The target was translation initiation factor IF-2 from a marine sediment metagenome, possibly a single domain of it.

Target sequence: MGIRHYNIIYNLVDDVDKALKGMLEPSYVEVIDGRAEVRAIFSAGRKEKAAGVHVTEGKATRGVSTRLRRGEQVVVESVVSSLRRFKDNVKEVSAGYECGVVIEDFNEFQVGDILEFFRREKAS

Starting nanobody, numbered sequentially along the chain: QVQLQESGGGLVQAGGSLRLSCAASGSIPSEYMLTWYRQAPGKQREWVATMHNNGKKTYASSVEGRFTLSRDNAKNTVYLQMNSLKPEDTAVYYCNLFSWEAGYWGQGTQVTVSS

The two are predicted to dock like this:
């Protein structure tokens, strides 16, 4: 019957299309590690700025992706290139603590900015 | 190193005023912020107000309009003028000096607001 034939053909085409998209454009899931609020801006080198932040949720982690939000706007997505507590370079800082954060190739922090720290992992 | 000394806490009736001081001494960094936090028993430490290195001042919404920051550069002291105090303002108030290279906390000063 033509209706059953069309349904089988559409289902097969749709399944192949999903498989091809999966092979060509793998699905990724963001895993949010933490959030922090920018409360100060420091000179961290010759032309480099650091954000003094308070970690509000989860943890801040060196070397992960970060998204800076200003209100509802995403200002930048990049990588945490430096994370410090006092004099010490550290791997992570838990919620409730302050730290200095440097973002790769970004210096235009404002007080009140929100940093999200995240990783992208394949969904499968 | 930097040492921070809070003072000016005490017992006050609701509607009253107190002025807290945070005096800094030692090797004070050229760029830093000074922040007041408070912590009531059994609660997490809460941000109150920040004095930025450039003199900009920011306040938590719960205290804006009632609390005012000021600074005496000659004494390396930041003040928190607390007006129209409420029982909910009862807490230990801490000052924090935070720079790229280091952060410091004072010992805290108790503020108690009676109803």
């Amino acid at each position: 019957m033509g209706i059953r034939h069309y349904n089988i053909i559409y289902n097969l085409v749709d399944d192949v299309d999903k498989a091809l998209k999966g092979m060509l454009e793998p699905s990724y899931v963001e895993v949010i590690d933490g959030r922090a609020e920018v409360r100060a801006i420091f000179s961290a080198g010759r032309k480099e700025k650091a954000a003094g932040v308070h970690v509000t949720e989860g943890k801040a982690t060196r070397g992960v992706s970060t998204r800076l939000r200003r209100g509802e706007q995403v200002v930048v997505e990049s990588v945490v290139s430096s994370l410090r507590r006092f004099k010490d370079n550290v791997k992570e800082v838990s919620a409730g603590y302050e730290c200095g954060v440097v973002i790769e190739d970004f210096n235009e922090f404002q007080v009140g900015d929100i940093l999200e720290f995240f990783r992208r992992e394949k969904a499968s | 190193q930097v040492q921070l000394q809070e003072s000016g806490g005490g017992l006050v009736q609701a509607g009253g005023s107190l002025r807290l001081s945070c005096a800094a001494s030692g090797s004070i960094p050229s760029e830093y912020m000074l922040t007041w936090y408070r912590q009531a028993p059994g609660k997490q430490r809460e941000w109150v107000a920040t004095m930025h290195n450039n003199g900009k001042k920011t306040y938590a919404s719960s205290v804006e309009g009632r609390f005012t920051l000021s600074r005496d550069n000659a004494k390396n002291t930041v003040y928190l003028q607390m007006n129209s105090l409420k029982p909910e303002d009862t807490a230990v108030y801490y000052c924090n000096l935070f720079s790229w290279e280091a952060g410091y906390w004072g010992q805290g000063t108790q503020v108690t607001v009676s109803s």

All structures and effects described here came from comparing computed predictions, and none was measured.

## Trial 1: S99W

Variant S99W was predicted to bind about as well as the starting design. In the binder's CDR3, Ser99 had only grazed the target's Phe42, whereas tryptophan lay against it. The added contact brought no evident benefit, and the starting design remained the reference.

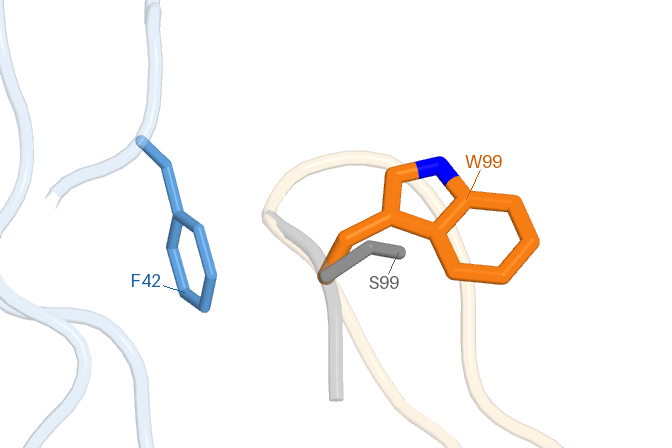
S99W beside target Phe42, with the old side chain in gray, the new one in orange and target residues in blue. Dashes in these pictures mark polar contacts in a single prediction; only those that persist from model to model count as bonds in the text.

## Trial 2: H52Y

Following H52Y, predicted binding was enhanced. In CDR2, His52 had rested against target Val111; tyrosine instead lay along Arg39 and hydrogen-bonded to Glu98. The binder's Thr50 also gained a hydrogen bond to that glutamate, while its Tyr37 lost one. Tyrosine's longer reach and hydroxyl probably suited this polar patch, and the variant became the reference.

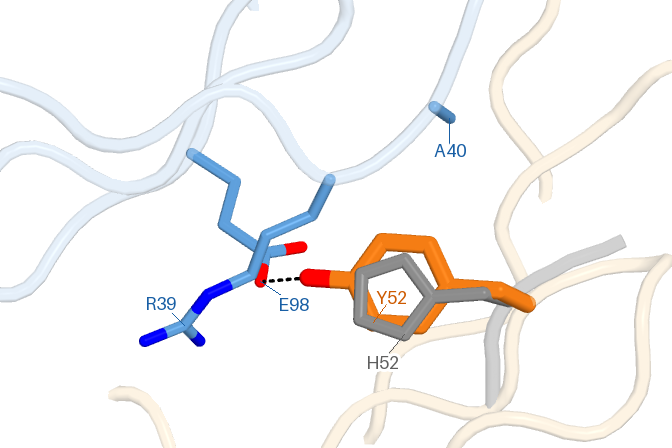
H52Y with target Arg39, Ala40 and Glu98, the old binder superimposed on the new pose.

## Trial 3: Y52R and S99G

Together, Y52R and S99G sharply reduced predicted binding. The pair could not be placed reliably on the target, so there were no new contacts to interpret. Arginine may have been repelled by target Arg39, which Tyr52 had touched, or glycine may have loosened CDR3. Neither was kept.

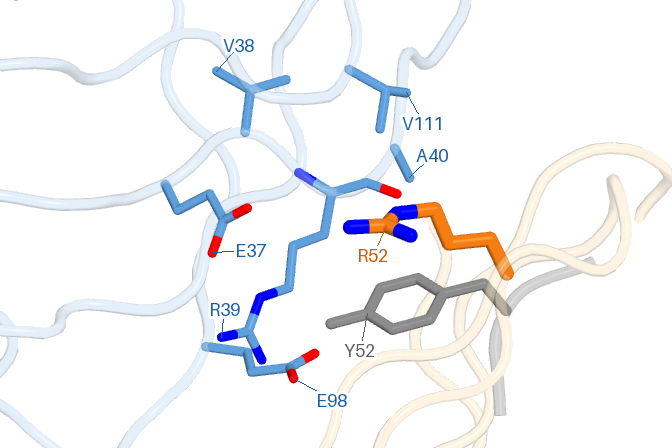
Y52R among target residues including Glu37, Arg39, Glu98 and Val111.

## Trial 4: Y52N and E101A

Introducing Y52N and E101A increased the predicted affinity. Asn52 gave up the tyrosine's bond to target Glu98, but hydrogen-bonded to the backbone of Arg39 and touched Ala40, a natural role for a short amide. In CDR3, Glu101 had by then been only marginally near target Arg84, and Ala101 made a main-chain hydrogen bond with Lys87. The credit could not be divided, and both replacements entered the reference.

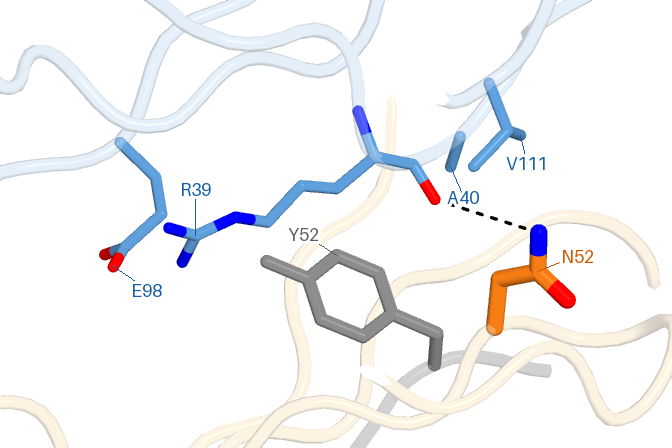
Y52N with target Arg39, Ala40, Glu98 and Val111.

## Trial 5: E31I and T58K

With E31I and T58K, the modelled binder ended up binding far worse. In CDR1, Glu31 had hydrogen-bonded to the backbone and side chain of target Ser43; isoleucine could do neither and kept only the contact with Phe42. Lys58, in CDR2, gained a salt bridge to target Glu37. The lost hydrogen bonds plausibly outweighed it, although neither replacement was tested alone. The reference stood.

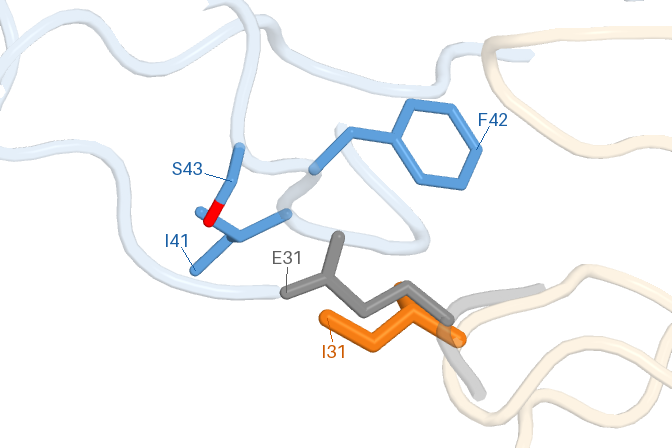
E31I beside target Ile41, Phe42 and Ser43.

## Trial 6: W100L and G103E

The variant carrying W100L and G103E showed improved predicted binding. In CDR3, Trp100 had spread across target Phe42, Ala44, Ala50, Arg84, Gly100 and Val102, while leucine touched only Phe42. Gly103 had scarcely reached target Phe86; glutamate lay against it and formed a salt bridge with Arg85, despite the nearby negative charge of Glu98. That bridge was a plausible source of the gain, though leucine may also have helped. Both were carried into the reference.

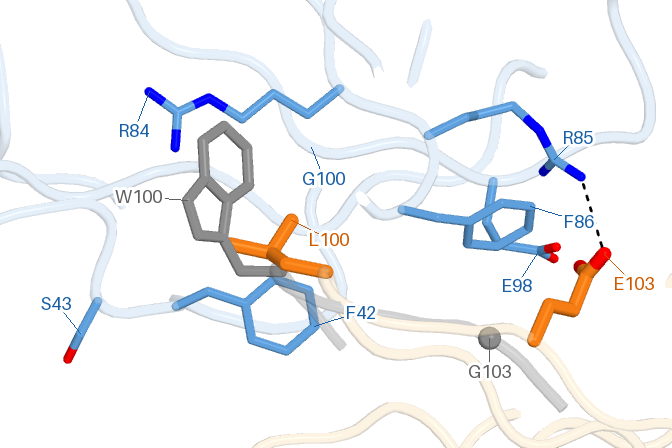
W100L and G103E with target residues including Phe42, Arg84, Arg85, Phe86 and Glu98.

## Trial 7: L100V

Variant L100V behaved as a severely compromised binder in the prediction. Valine still touched target Phe42 and added a main-chain hydrogen bond with Lys87, but the binder's framework Tyr37 lost its hydrogen bond and packing with target His54. A shorter side chain, branched next to the backbone, may have changed how the binder sat. Leucine was retained.

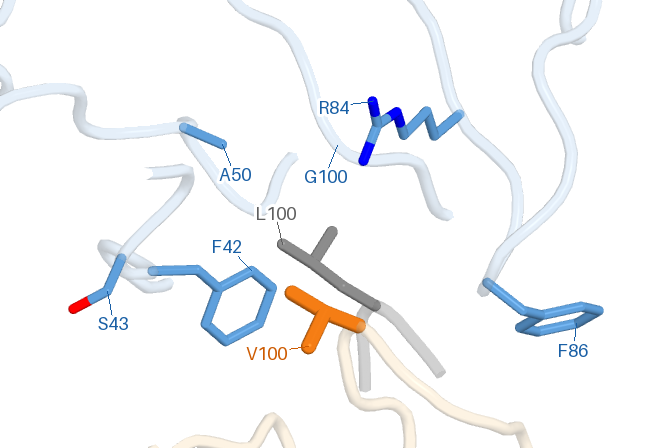
L100V with target residues including Phe42, Ala50, Arg84 and Phe86.

## Trial 8: Y32L

After Y32L, predicted binding was reduced. Both side chains at this CDR1 position only skimmed target Ala40 and Phe42, so the contacts did not explain the decline. Tyrosine may have supported the loop's shape, and it stayed in the reference.

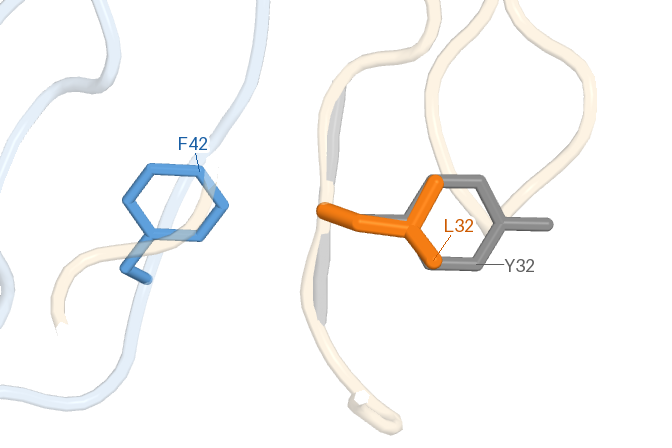
Y32L near target Phe42.

## Trial 9: L100W and A101D

In this binder, L100W with A101D lowered predicted binding. Tryptophan recovered its broad footprint around target Phe42, and Asp101 formed a salt bridge with Arg84 that alanine could not make. However, the binder's Tyr37 lost its bond to target His54, and its Phe98 came away from Phe86. The local gains apparently came at the expense of the fit elsewhere, and the pair was dropped.

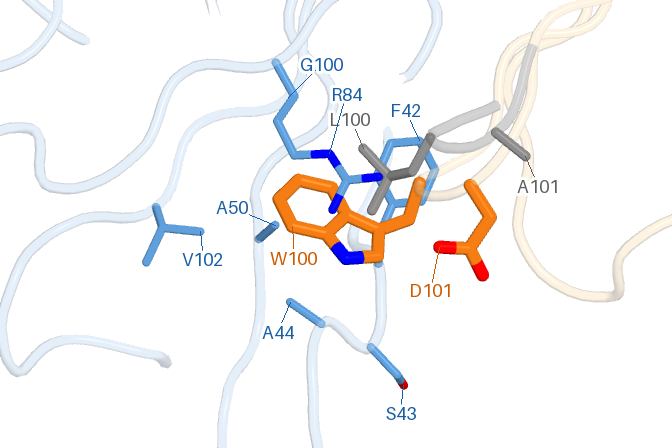
L100W and A101D with target residues including Phe42, Ala44, Ala50 and Arg84.

## Trial 10: T35P and A101K

Introducing T35P and A101K greatly decreased the predicted affinity. Binder position 35, at the end of CDR1, remained barely in reach of target Glu98, as did position 101 of Phe86 and Lys87. The bond from binder Tyr37 to target His54 disappeared. Proline may have disturbed the backbone leading to Tyr37, or lysine may have been unwelcome near the target's basic Arg84 and Lys87. Neither was adopted.

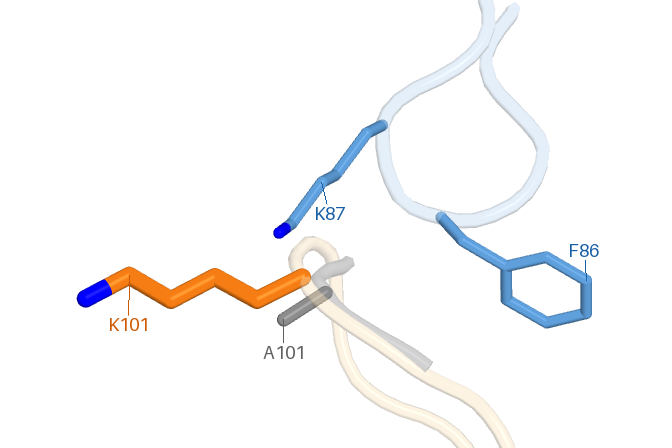
A101K near target Phe86 and Lys87.

## Trial 11: Y32W and L100W

As for Y32W with L100W, the binder was predicted to bind worse. Trp32 stayed as peripheral as the tyrosine, while Trp100 again covered the target surface around Phe42. The binder's Met33 lost touch with target Phe42, and its Phe98 with Phe86. Phe98 had now lost that contact both times tryptophan returned, suggesting that the large ring altered the seating of CDR3. The reference was unchanged.

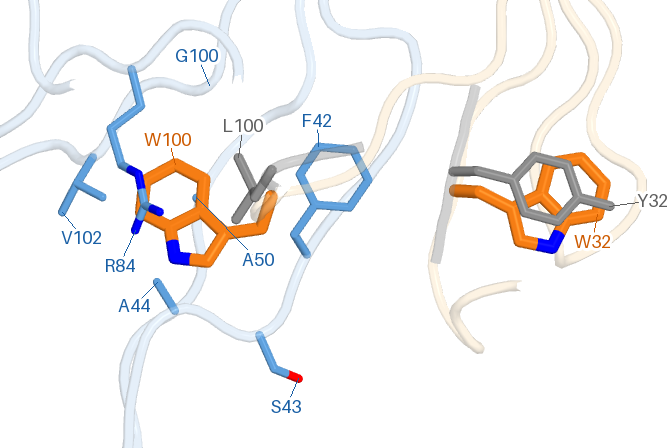
L100W and Y32W with target residues including Phe42, Ser43, Ala50 and Arg84.

## Trial 12: E31R and L100I

The E31R and L100I variant showed greatly reduced predicted binding, and no dependable model of the complex emerged. Arginine removed the carboxylate that had engaged target Ser43, while isoleucine brought back the branching seen with valine beside Phe42. Either could have been responsible, and both were discarded.

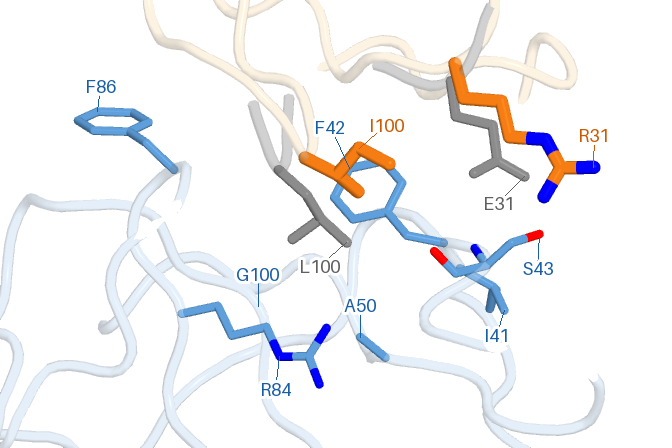
L100I and E31R superimposed on the earlier design's pose, with target residues including Ile41, Phe42 and Ser43.

## Trial 13: N52E

Variant N52E was predicted to be a much poorer binder, and its position on the target was uncertain. Asn52 had hydrogen-bonded to the backbone of target Arg39. Glutamate is longer and cannot donate a hydrogen bond, which may have mattered more than any attraction to the arginine. Asparagine stayed.

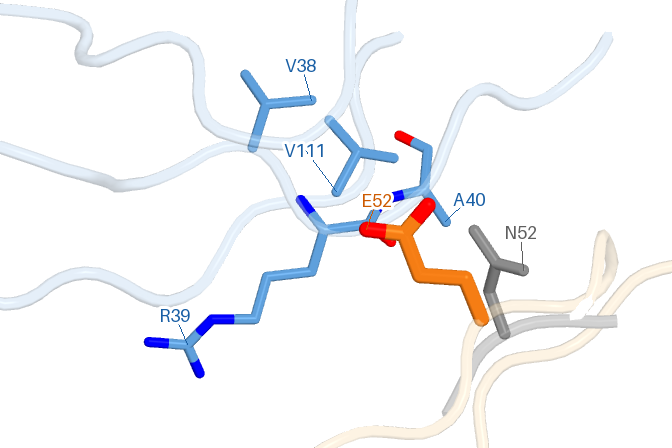
N52E superimposed on the earlier design's pose, with target Val38, Arg39, Ala40 and Val111.

## Trial 14: F98L and E103I

Following F98L and E103I, predicted binding fell steeply, leaving no trustworthy pose. The binder's Phe98, in CDR3, had nestled among target Phe42, Phe86, Glu98 and Cys99, and its Glu103 had paired with Arg85. Losing an aromatic ring and a salt bridge at once left their shares of the damage unresolved. The reference kept both original residues.

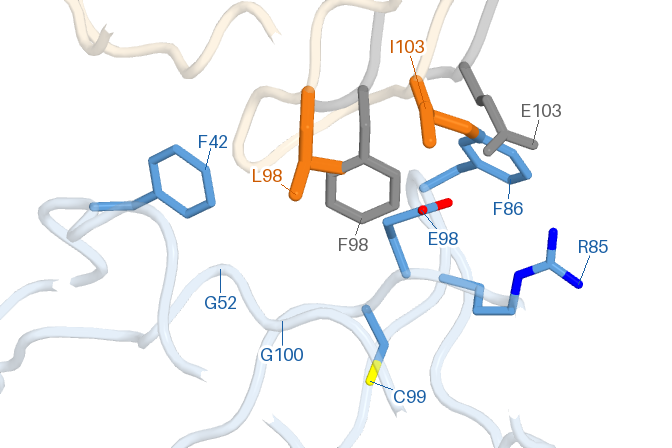
F98L and E103I with target residues including Phe42, Arg85, Phe86 and Glu98.

## Trial 15: M33E and L100E

Combined, M33E and L100E strongly reduced predicted binding, and the binding mode could not be established. In CDR1, Met33 had lain among target Arg39, Ala40, Phe42, Gly52 and Glu98, while Leu100 had also covered Phe42. Carboxylates were probably costly to bury against that ring, particularly near the target's own Glu98. Neither went forward.

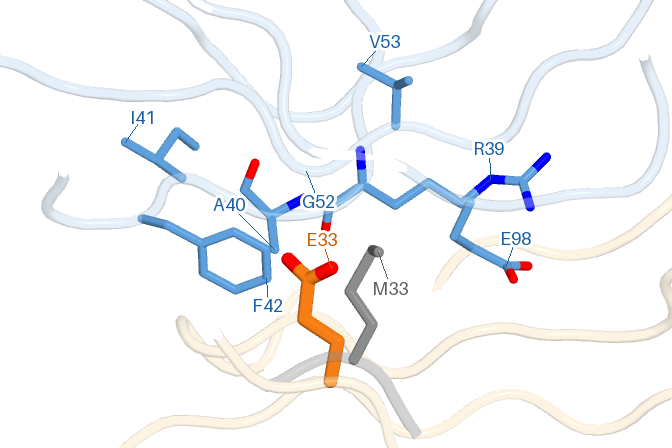
M33E superimposed on the earlier design's pose, with target residues including Arg39, Ala40, Phe42 and Glu98.

## Trial 16: T58I and L100I

Introducing T58I and L100I cut the predicted affinity considerably. Ile58 contacted target Glu37, Arg39 and Val111, where threonine had made little contact, and Ile100 reached Ala44 as well as Phe42. Yet the binder's Tyr37 parted from target His54, just as with L100V. That parallel cast suspicion on position 100 without clearing Ile58, and the reference stood.

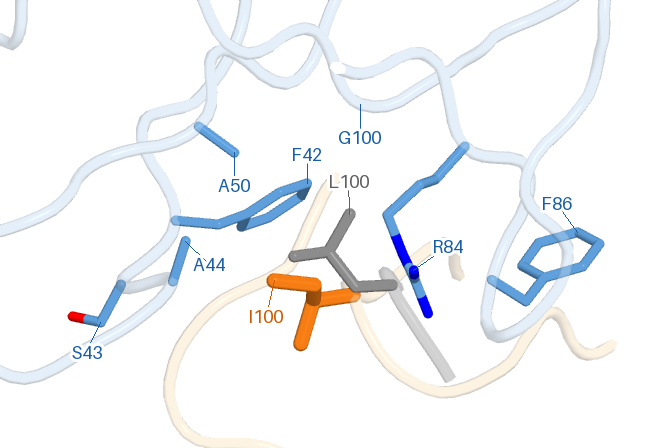
L100I with target residues including Phe42, Ser43 and Ala44.

## Trial 17: L100I and A102Y

With L100I and A102Y, predicted binding ended up far worse. Ile100 kept the contact with target Phe42, and Tyr102 engaged Phe86 hardly more than alanine had. The binder's Tyr37 lost its bond to target His54 and its packing against Glu98. Isoleucine at 100 had now fared badly with each of its partners, making it the likelier cause. Neither replacement was kept.

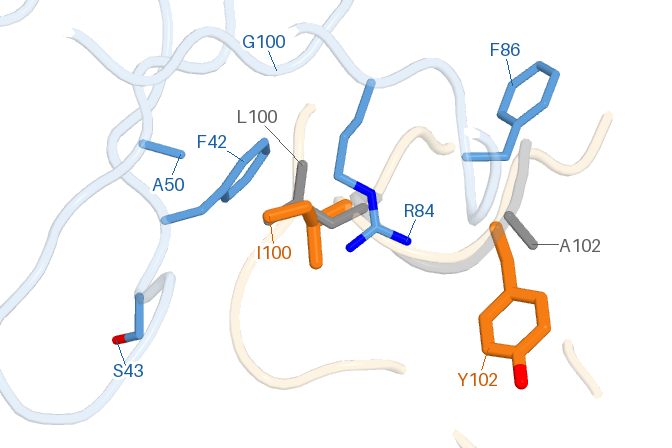
L100I and A102Y with target residues including Phe42, Arg84 and Phe86.

## Trial 18: F98S

The F98S variant showed a large loss of predicted binding and could not be positioned with confidence. A small, polar serine presumably could not fill the space that the ring had occupied between target Phe42 and Phe86. Made alone, this replacement showed how much the prediction depended on the binder's Phe98, which was retained.

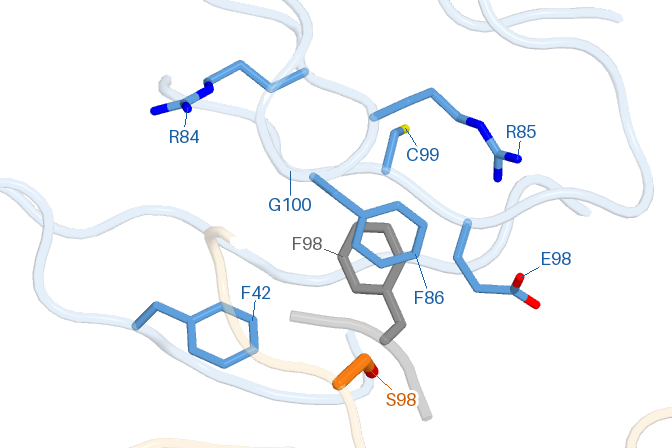
F98S with target residues including Phe42, Phe86, Glu98 and Cys99.

## Trial 19: E31D

Variant E31D behaved as a weaker binder in the model. Aspartate preserved the contact with target Phe42 and the bond to the backbone of Ser43, but lost the bond to the serine's side chain. The binder's Tyr37 also lost its bond to target His54. With charge unchanged, the shorter reach was the likely problem, and glutamate stayed.

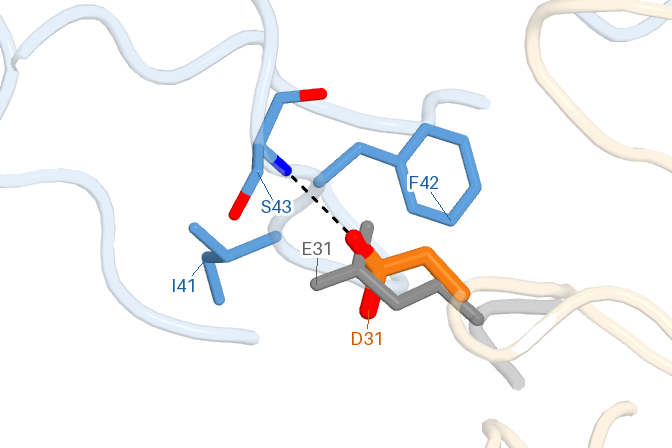
E31D beside target Ile41, Phe42 and Ser43.

## What the target favored

The best design was the one from trial 6, which differed from the start by H52N, W100L, E101A and G103E. It was predicted to bind far better than the starting nanobody, with a confidently modelled interface.

Final sequence: QVQLQESGGGLVQAGGSLRLSCAASGSIPSEYMLTWYRQAPGKQREWVATMNNNGKKTYASSVEGRFTLSRDNAKNTVYLQMNSLKPEDTAVYYCNLFSLAAEYWGQGTQVTVSS

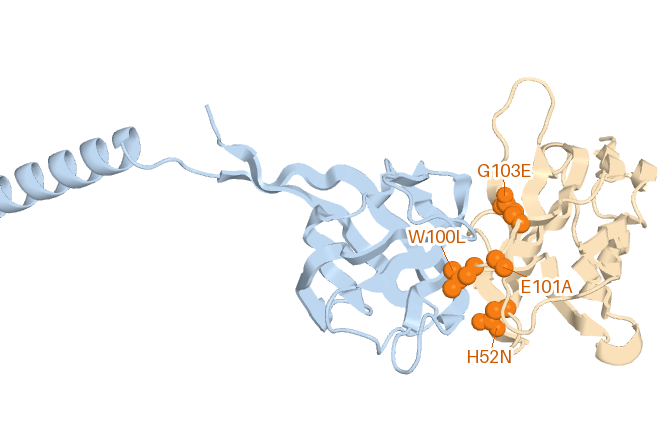
The final complex, with the target in pale blue, the binder in pale orange and the side chains that differ from the start as orange spheres.

The predictions favored a hydrophobic center over the target's Phe42, supplied by the binder's Met33, Phe98 and Leu100, with the aromatic ring at 98 also reaching target Phe86. Leucine was preferred at 100, where valine did badly alone and isoleucine did badly in every pairing.

Around that center, they favored well-placed polar groups: a full-length glutamate at 31 for target Ser43, a neutral hydrogen-bonding residue such as asparagine at 52 for the Arg39 backbone, and glutamate at 103 for Arg85, although that replacement was never tested alone. Framework Tyr37 bonded to target His54 and Glu98, and many poorer variants lost its link to His54. The peripheral Tyr32 was also best left in place.

The predictions argued against charge at 52 or in the hydrophobic center, and against side chains branched next to the backbone at 100. Extra bulk or a new salt bridge was no guarantee of better predicted binding, especially when existing contacts were lost elsewhere.